Designing a minibinder against a DUF192 domain-containing protein

Our target is a DUF192 domain-containing protein from Gammaproteobacteria, with this sequence: MPLQRNLRYVIVAIISFMTMVSQGYVKHQIEIHRFNQDPIYFKVEIASSPQKMIKGLQDIDYLPLKEGMLFIFKRPKIATFWMKDVRIPIDMIFITKDNVIQQIVTREDIGSLEKTQSTQRVSYVLEVNGGLSKQLGIEVGNKVKI

The binder starts out as: MSDEDKIYEKIFYDLLDEYVEAQDSDDEEDRELRRELIREMLSLGYTEEAKYLFERATMLFDDDED

Backbone model:
């Protein structure tokens, strides 16, 4: 019976992992390589569907400091974001196709319809807690491992 | 959320999914399909929430350069 017991453990582990992924317990980790400092890590939810990209961080009251949302565009584009229905301050971090932070915009104007637009074409936008980039020394020119 | 709002939202996202899939190509047929899908999405809603939903989709998915 040892093989049957080992197979049960493998099956349980696979089901538990699939349940964790289905419920959003497993998040993608990104690294930001700061100038002359150790890398900083974020666990991000990837916006995996148009509906999730539209919702973004709307209607949340709390975002853990080392977490965020990563928007991935199929092609580099001028990205436009706002604070509609966003209840917390946000740092909008615009990242080129070469994984370089090109622009950082802090929005503290909760719920605003004012648009933030990237100044260049970008492939990613990372949203984290507002003011965190300055606190952690995250700067334009930092490389991001996605 | 009303039953009408739920139906509108489902139809809108079904159309948006097709629009995003059609962005894989710049063929004239796919460009025409994208234009038709935009017109359909725009025609679906007259509520303020529907207007904001459409505006957000254009911010994220619109291809604004040739």
């Amino acid at each position: 019976m040892p093989l049957q017991r080992n197979l049960r453990y493998v099956i349980v582990a696979i089901i538990s992992f699939m349940t964790m992924v289905s419920q959003g317990y497993v998040k993608h980790q990104i690294e930001i390589h700061r100038f002359n400092q150790d890398p900083i890590y974020f666990k991000v939810e990837i916006a995996s569907s148009p509906q999730k990209m539209i919702k973004g961080l709307q209607d949340i009251d709390y975002l853990p400091l080392k977490e965020g949302m990563l928007f991935i565009f199929k092609r580099p584009k001028i990205a436009t974001f706002w604070m509609k229905d966003v209840r917390i301050p946000i740092d909008m971090i615009f990242i080129t196709k070469d994984n370089v932070i090109q622009q950082i915009v802090t929005r503290e104007d909760i719920g605003s319809l004012e648009k933030t637009q990237s100044t260049q074409r970008v492939s990613y936008v990372l949203e984290v807690n507002g003011g965190l980039s300055k606190q952690l020394g995250i700067e334009v020119g930092n490389k991001v491992k996605i | 959320m009303s039953d009408e709002d739920k139906i509108y939202e489902k139809i809108f996202y079904d159309l948006l999914d097709e629009y995003v899939e059609a962005q894989d190509s710049d063929d004239e047929e796919d460009r025409e399909l994208r234009r038709e899908l935009i017109r359909e999405m725009l025609s679906l809603g007259y509520t303020e929430e529907a207007k904001y939903l459409f505006e957000r989709a254009t911010m994220l998915f619109d291809d604004d350069e040739d």

All structures and binding outcomes here are computational predictions, and none has been measured by experiment.

We begin with E to I at position 55, in the binder's third helix, and the design ranks far higher. E55 lies against the target's W82 and forms a salt bridge with its K115. Isoleucine gives up the bridge and keeps the tryptophan contact, so a hydrophobic partner for that ring seems worth more than the charge pair. This becomes the parent sequence, the design we build on and compare against.

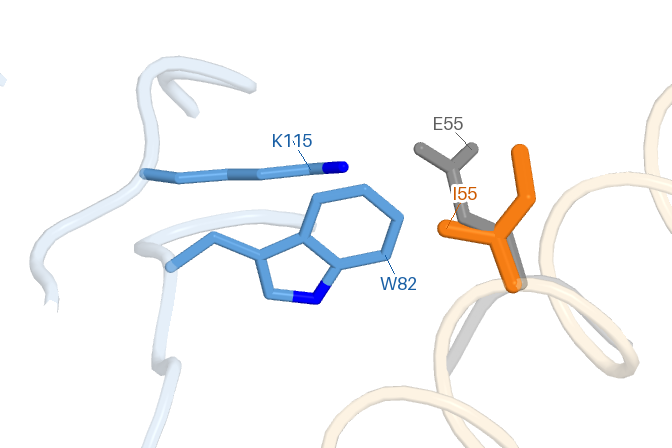
E to I at position 55 beside target W82 and K115, with the old side chain gray, the new one orange and the target's residues blue. These views use one predicted model apiece and draw its polar contacts as dashes; the text counts only contacts that most of the models share.

Round two combines D to N at position 17 with Y to E at position 52, and it ranks lower. In the first helix, N17 moves closer to target P50. In the third, Y52 covers target W82, K84 and L113, whereas glutamate holds only K84, through a salt bridge, and sits near the like charge of target D85. Binder R56 gains bonds to target Q58 and D85, but the lost hydrophobic cover may matter more. We keep the parent.

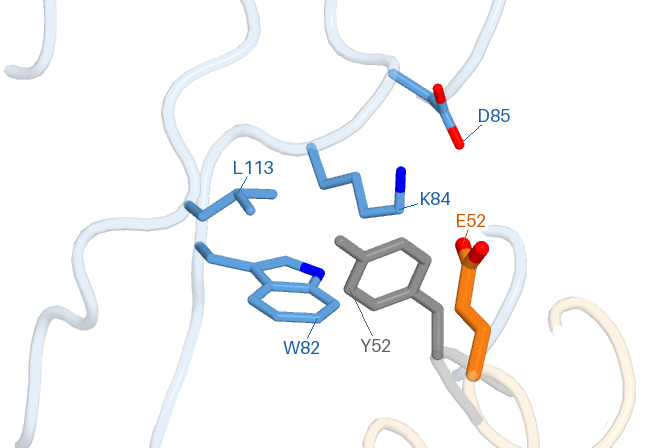
Y to E at position 52, with target W82, K84, D85 and L113.

Next come Q to L at position 23 and L to M at position 60. The pair is predicted to be very damaging, and we drop it. Position 23 loses a backbone-mediated hydrogen bond with target R75. L60 nestles among target M53, I54 and F81, while methionine trades I54 for F71. Binder R56 adds hydrogen bonds, but its neighbors M59 and F61 each lose a hydrophobic contact. Either substitution could be responsible.

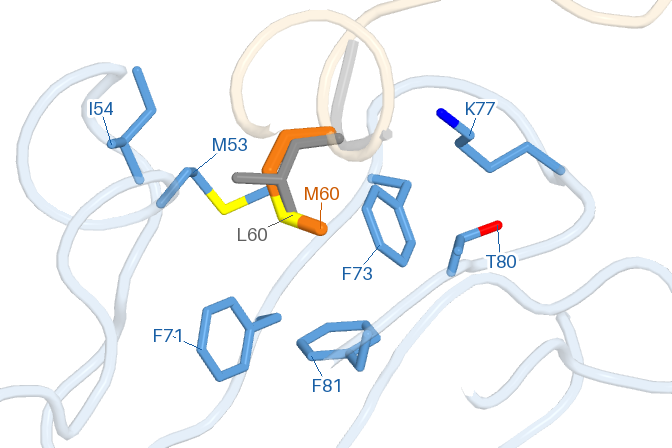
L to M at position 60, among target M53, I54, F71, F73, K77, T80 and F81.

Round four tries Y to V at position 52 and M to E at position 59, and is far inferior by the score. The model finds no reliable placement for the binder, so we can only reason from the parent, which stays. There, M59 lies across target T80, F81 and W82, probably a poor home for a charge, and valine may be too short to replace Y52.

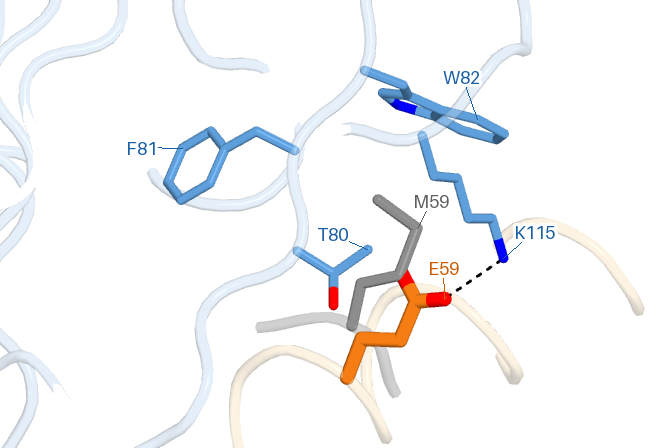
M to E at position 59, near target T80, F81, W82 and K115.

Now take Y to N at position 13 with Y to E at position 52. This ranks far lower, again without a dependable binding mode, and is set aside. Y13 normally rests on target Q51 and I54, so two aromatic side chains leave the interface at once, plausibly more than it can spare.

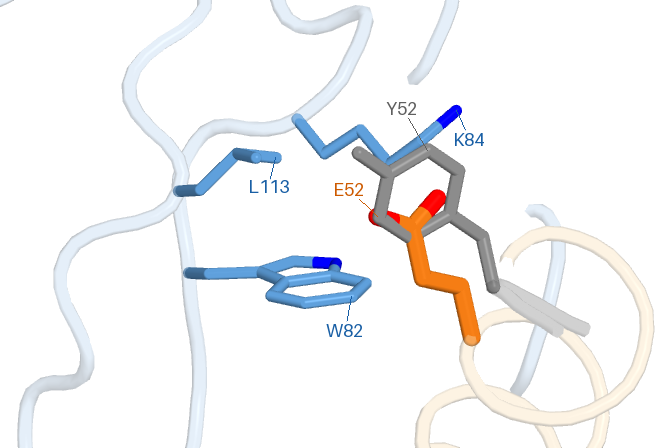
Y to E at position 52, overlaid on the earlier design's pose, with target W82, K84 and L113.

In round six we have L to G at position 42 and D to G at position 62, which together are predicted to stabilize the complex. Position 42, in the second helix, has no lasting contact with the target before or after. Position 62, in the loop after the third helix, keeps its backbone hydrogen bond with target K77. The contacts don't explain the gain, but both glycines enter the parent sequence.

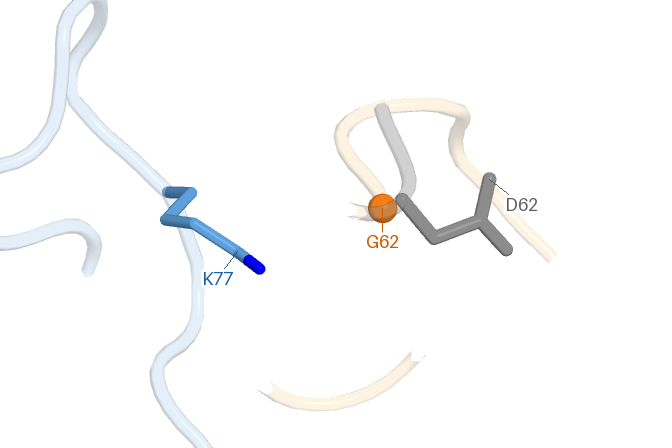
D to G at position 62, next to target K77.

Round seven tests Y to E at position 52 by itself, and it is predicted to destabilize the complex. Glutamate again bridges to target K84, approaches D85, and lets go of W82 and L113, while binder Q23 gains a hydrogen bond with target R75. This time the cost belongs to one substitution, and it suggests that a salt bridge beside a repelling charge cannot pay for lost packing. Tyrosine stays.

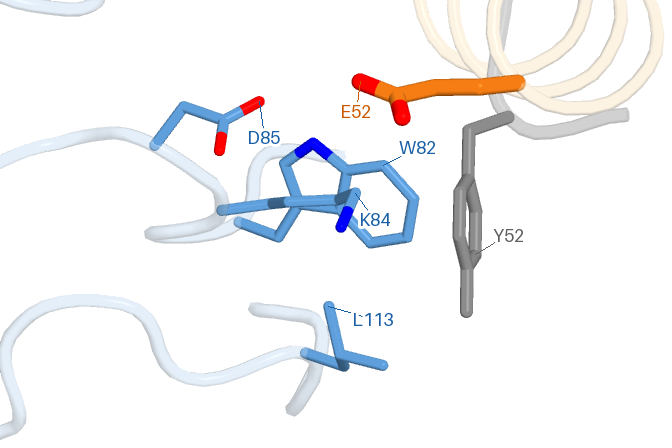
Y to E at position 52, facing target W82, K84, D85 and L113.

With F to L at position 12 and R to V at position 56, the design ranks much lower and is discarded. No convincing complex emerges. In the parent, F12 only grazes target I54, but R56 lies along I54 and W82 and hydrogen-bonds to the I54 backbone. Valine cannot do that double job, which makes it the likelier culprit, though the pairing leaves this open.

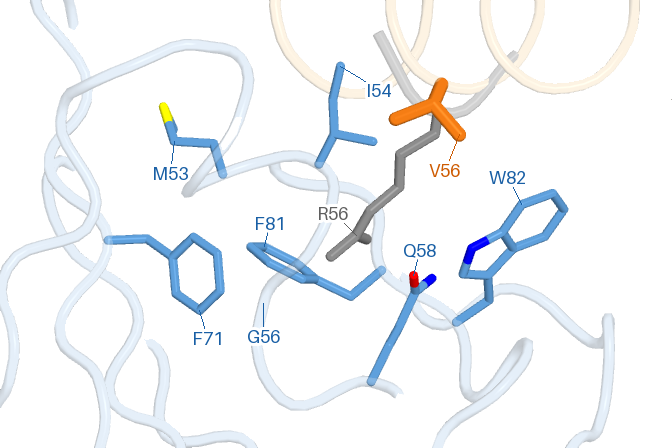
R to V at position 56, with target M53, I54, G56, Q58, F71, F81 and W82.

Round nine brings E to A at position 21 and Y to L at position 52, and the result is superior by the score. Alanine gives up only a faint contact with target K74. Leucine keeps all three of tyrosine's partners, target W82, K84 and L113, so covering them does not require a ring. Binder R56 also gains a hydrogen bond to the backbone of target M53. We can't divide the credit, and both substitutions are carried forward.

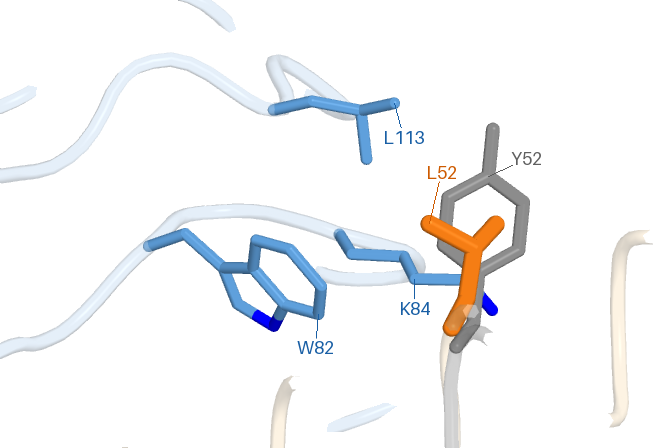
Y to L at position 52, against target W82, K84 and L113.

Then we try A to P at position 57 and F to Y at position 61. The predicted damage is severe, with no trustworthy pose, so the parent stands. A57 only brushes target I54, but proline there would be expected to disrupt the third helix. Tyrosine also adds a hydroxyl where F61 meets target P50, M53 and I54.

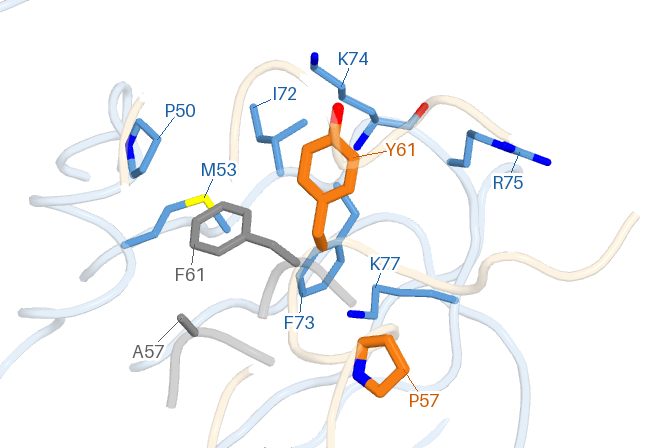
F to Y at position 61 and A to P at position 57, overlaid on the earlier design's pose, with target P50, M53, I72, F73, K74, R75 and K77.

Round eleven is a single substitution, L to N at position 53, and it ranks far lower. Binder L53 presses against target I54, which asparagine hardly reaches. Although binder F12 now packs there, L60 and G62 both lose their backbone hydrogen bonds with target K77. This one hydrophobic contact appears to help seat the end of the helix, and we keep the leucine.

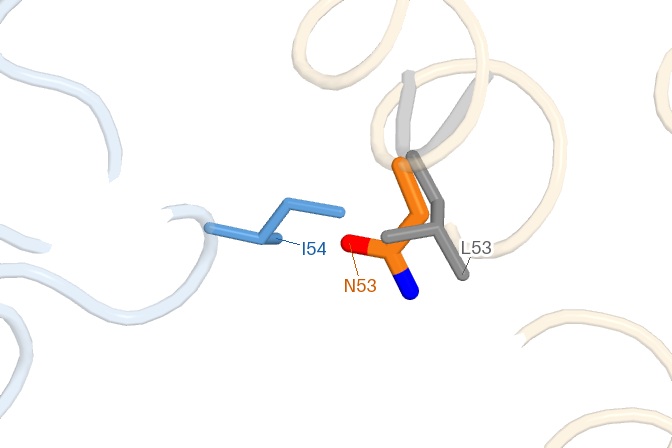
L to N at position 53, beside target I54.

Round twelve pairs L to E at position 52 with T to Q at position 58, and is inferior by the score. Glutamate makes its familiar trade, losing target W82 and L113 for a bridge to K84 near D85. Position 58 loses a slight touch on target K77, as G62 loses its hydrogen bond there. Binder R56 shifts from the backbone of target M53 and I54 over to K84 and D85. The parent is unchanged.

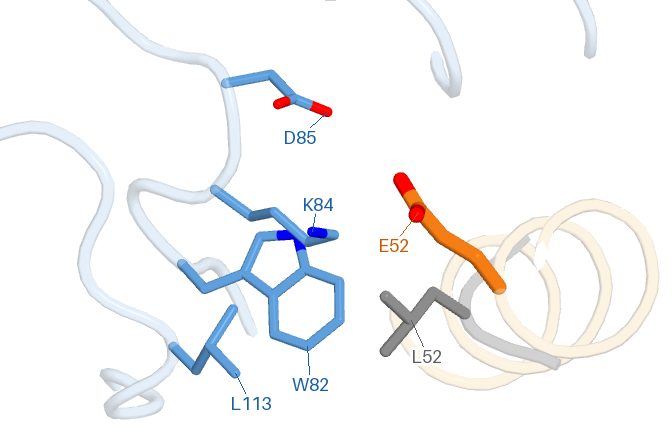
L to E at position 52, with target W82, K84, D85 and L113.

What about L to E at position 60 with D to W at position 66? This is predicted to destabilize the complex greatly, and the binder finds no clear position. D66, at the binder's tail, only skims target R121. L60 sits among target M53, I54 and F81, so burying a charge there is the more probable cause. Neither substitution is kept.

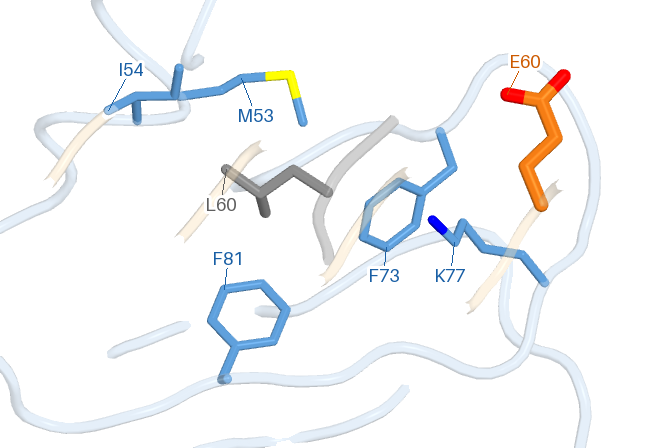
L to E at position 60, overlaid on the earlier design's pose, with target M53, I54, F73, K77 and F81.

Round fourteen combines D to Q at position 26 and F to Y at position 61. It ranks far below the parent, which we retain. Neutral glutamine, in the loop after the first helix, loses the salt bridge with target R75. Y61 still meets target P50 and M53 but no longer I54. Both losses could contribute.

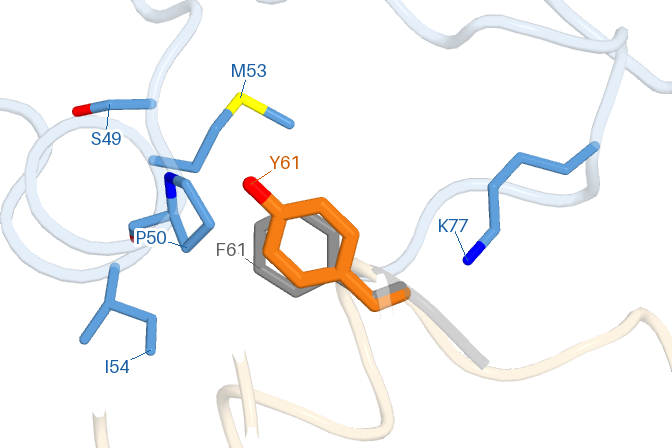
F to Y at position 61, near target S49, P50, M53, I54 and K77.

For F to R at position 61 with D to Y at position 66, the prediction is heavy damage, and we drop both. There is no credible complex to inspect. Position 66 has little contact to lose, so suspicion falls on arginine, which brings a charge to the hydrophobic surface of target P50, M53 and I54.

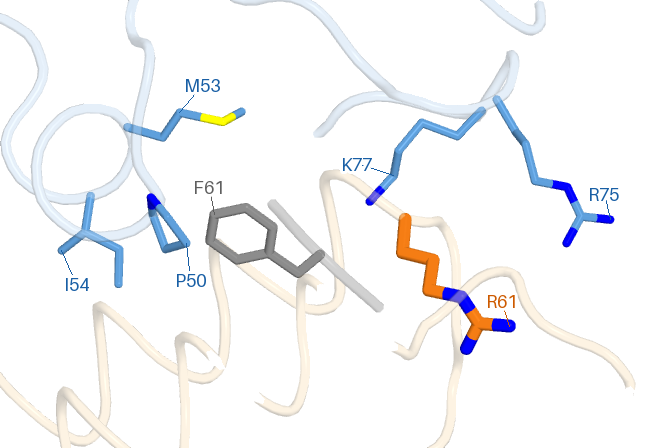
F to R at position 61, overlaid on the earlier design's pose, with target P50, M53, I54, R75 and K77.

Round sixteen takes D to N at position 17 alone. It is predicted to be tolerated, ranking about level with the parent, and is not adopted. Aspartate grazes target P50, and asparagine grazes P50 and Q51. That fits with glutamate at 52 being the problem in round two.

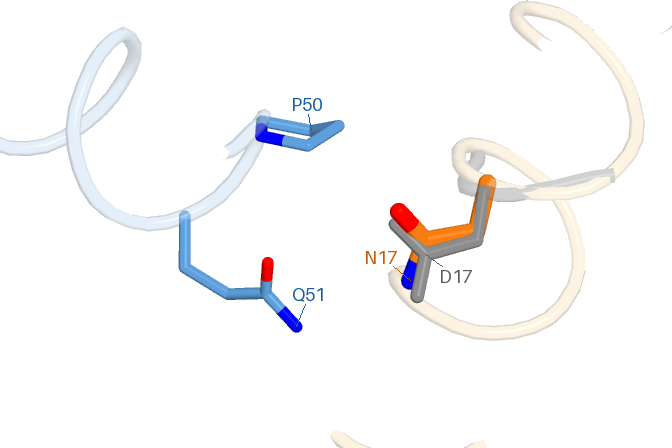
D to N at position 17, beside target P50 and Q51.

The best design, then, comes from round nine. It carries A21, G42, L52, I55 and G62, ranks far above the start, and has a confidently predicted interface. Its sequence is: MSDEDKIYEKIFYDLLDEYVAAQDSDDEEDRELRRELIREMGSLGYTEEAKLLFIRATMLFGDDED

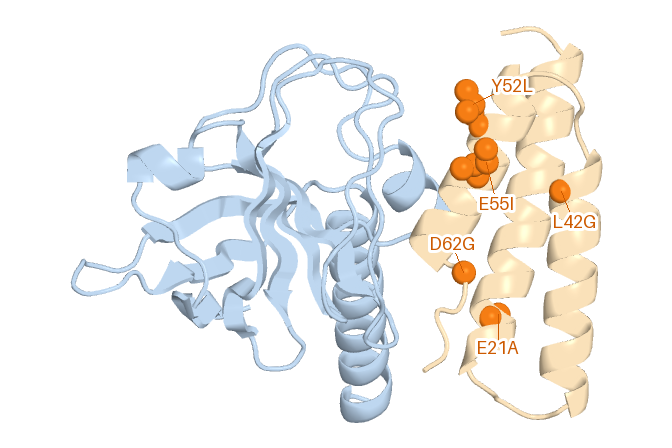
The whole final complex, with the target pale blue, the binder pale orange and the side chains that differ from the start as orange spheres.

So what does this target want? The predictions favor a largely hydrophobic face on the binder's third helix. Around target W82, that means isoleucine at 55 and a side chain at 52, leucine or tyrosine, that also reaches L113. Against target I54, it means leucine at 53. These positions have the most direct evidence.

Paired substitutions suggest keeping binder M59, L60 and F61 on the surface formed by target P50, M53, I54, F81 and W82, along with binder Y13 on target I54 and binder R56 for its packing and hydrogen bonds. At the edge, the best model has binder D24 and D26 pairing with target K74 and R75, and backbone hydrogen bonds linking positions 59, 60 and 62 to target K77. The predictions argue against polar or charged replacements in the hydrophobic face, probably against proline within that helix, and against giving up packing just to gain a salt bridge.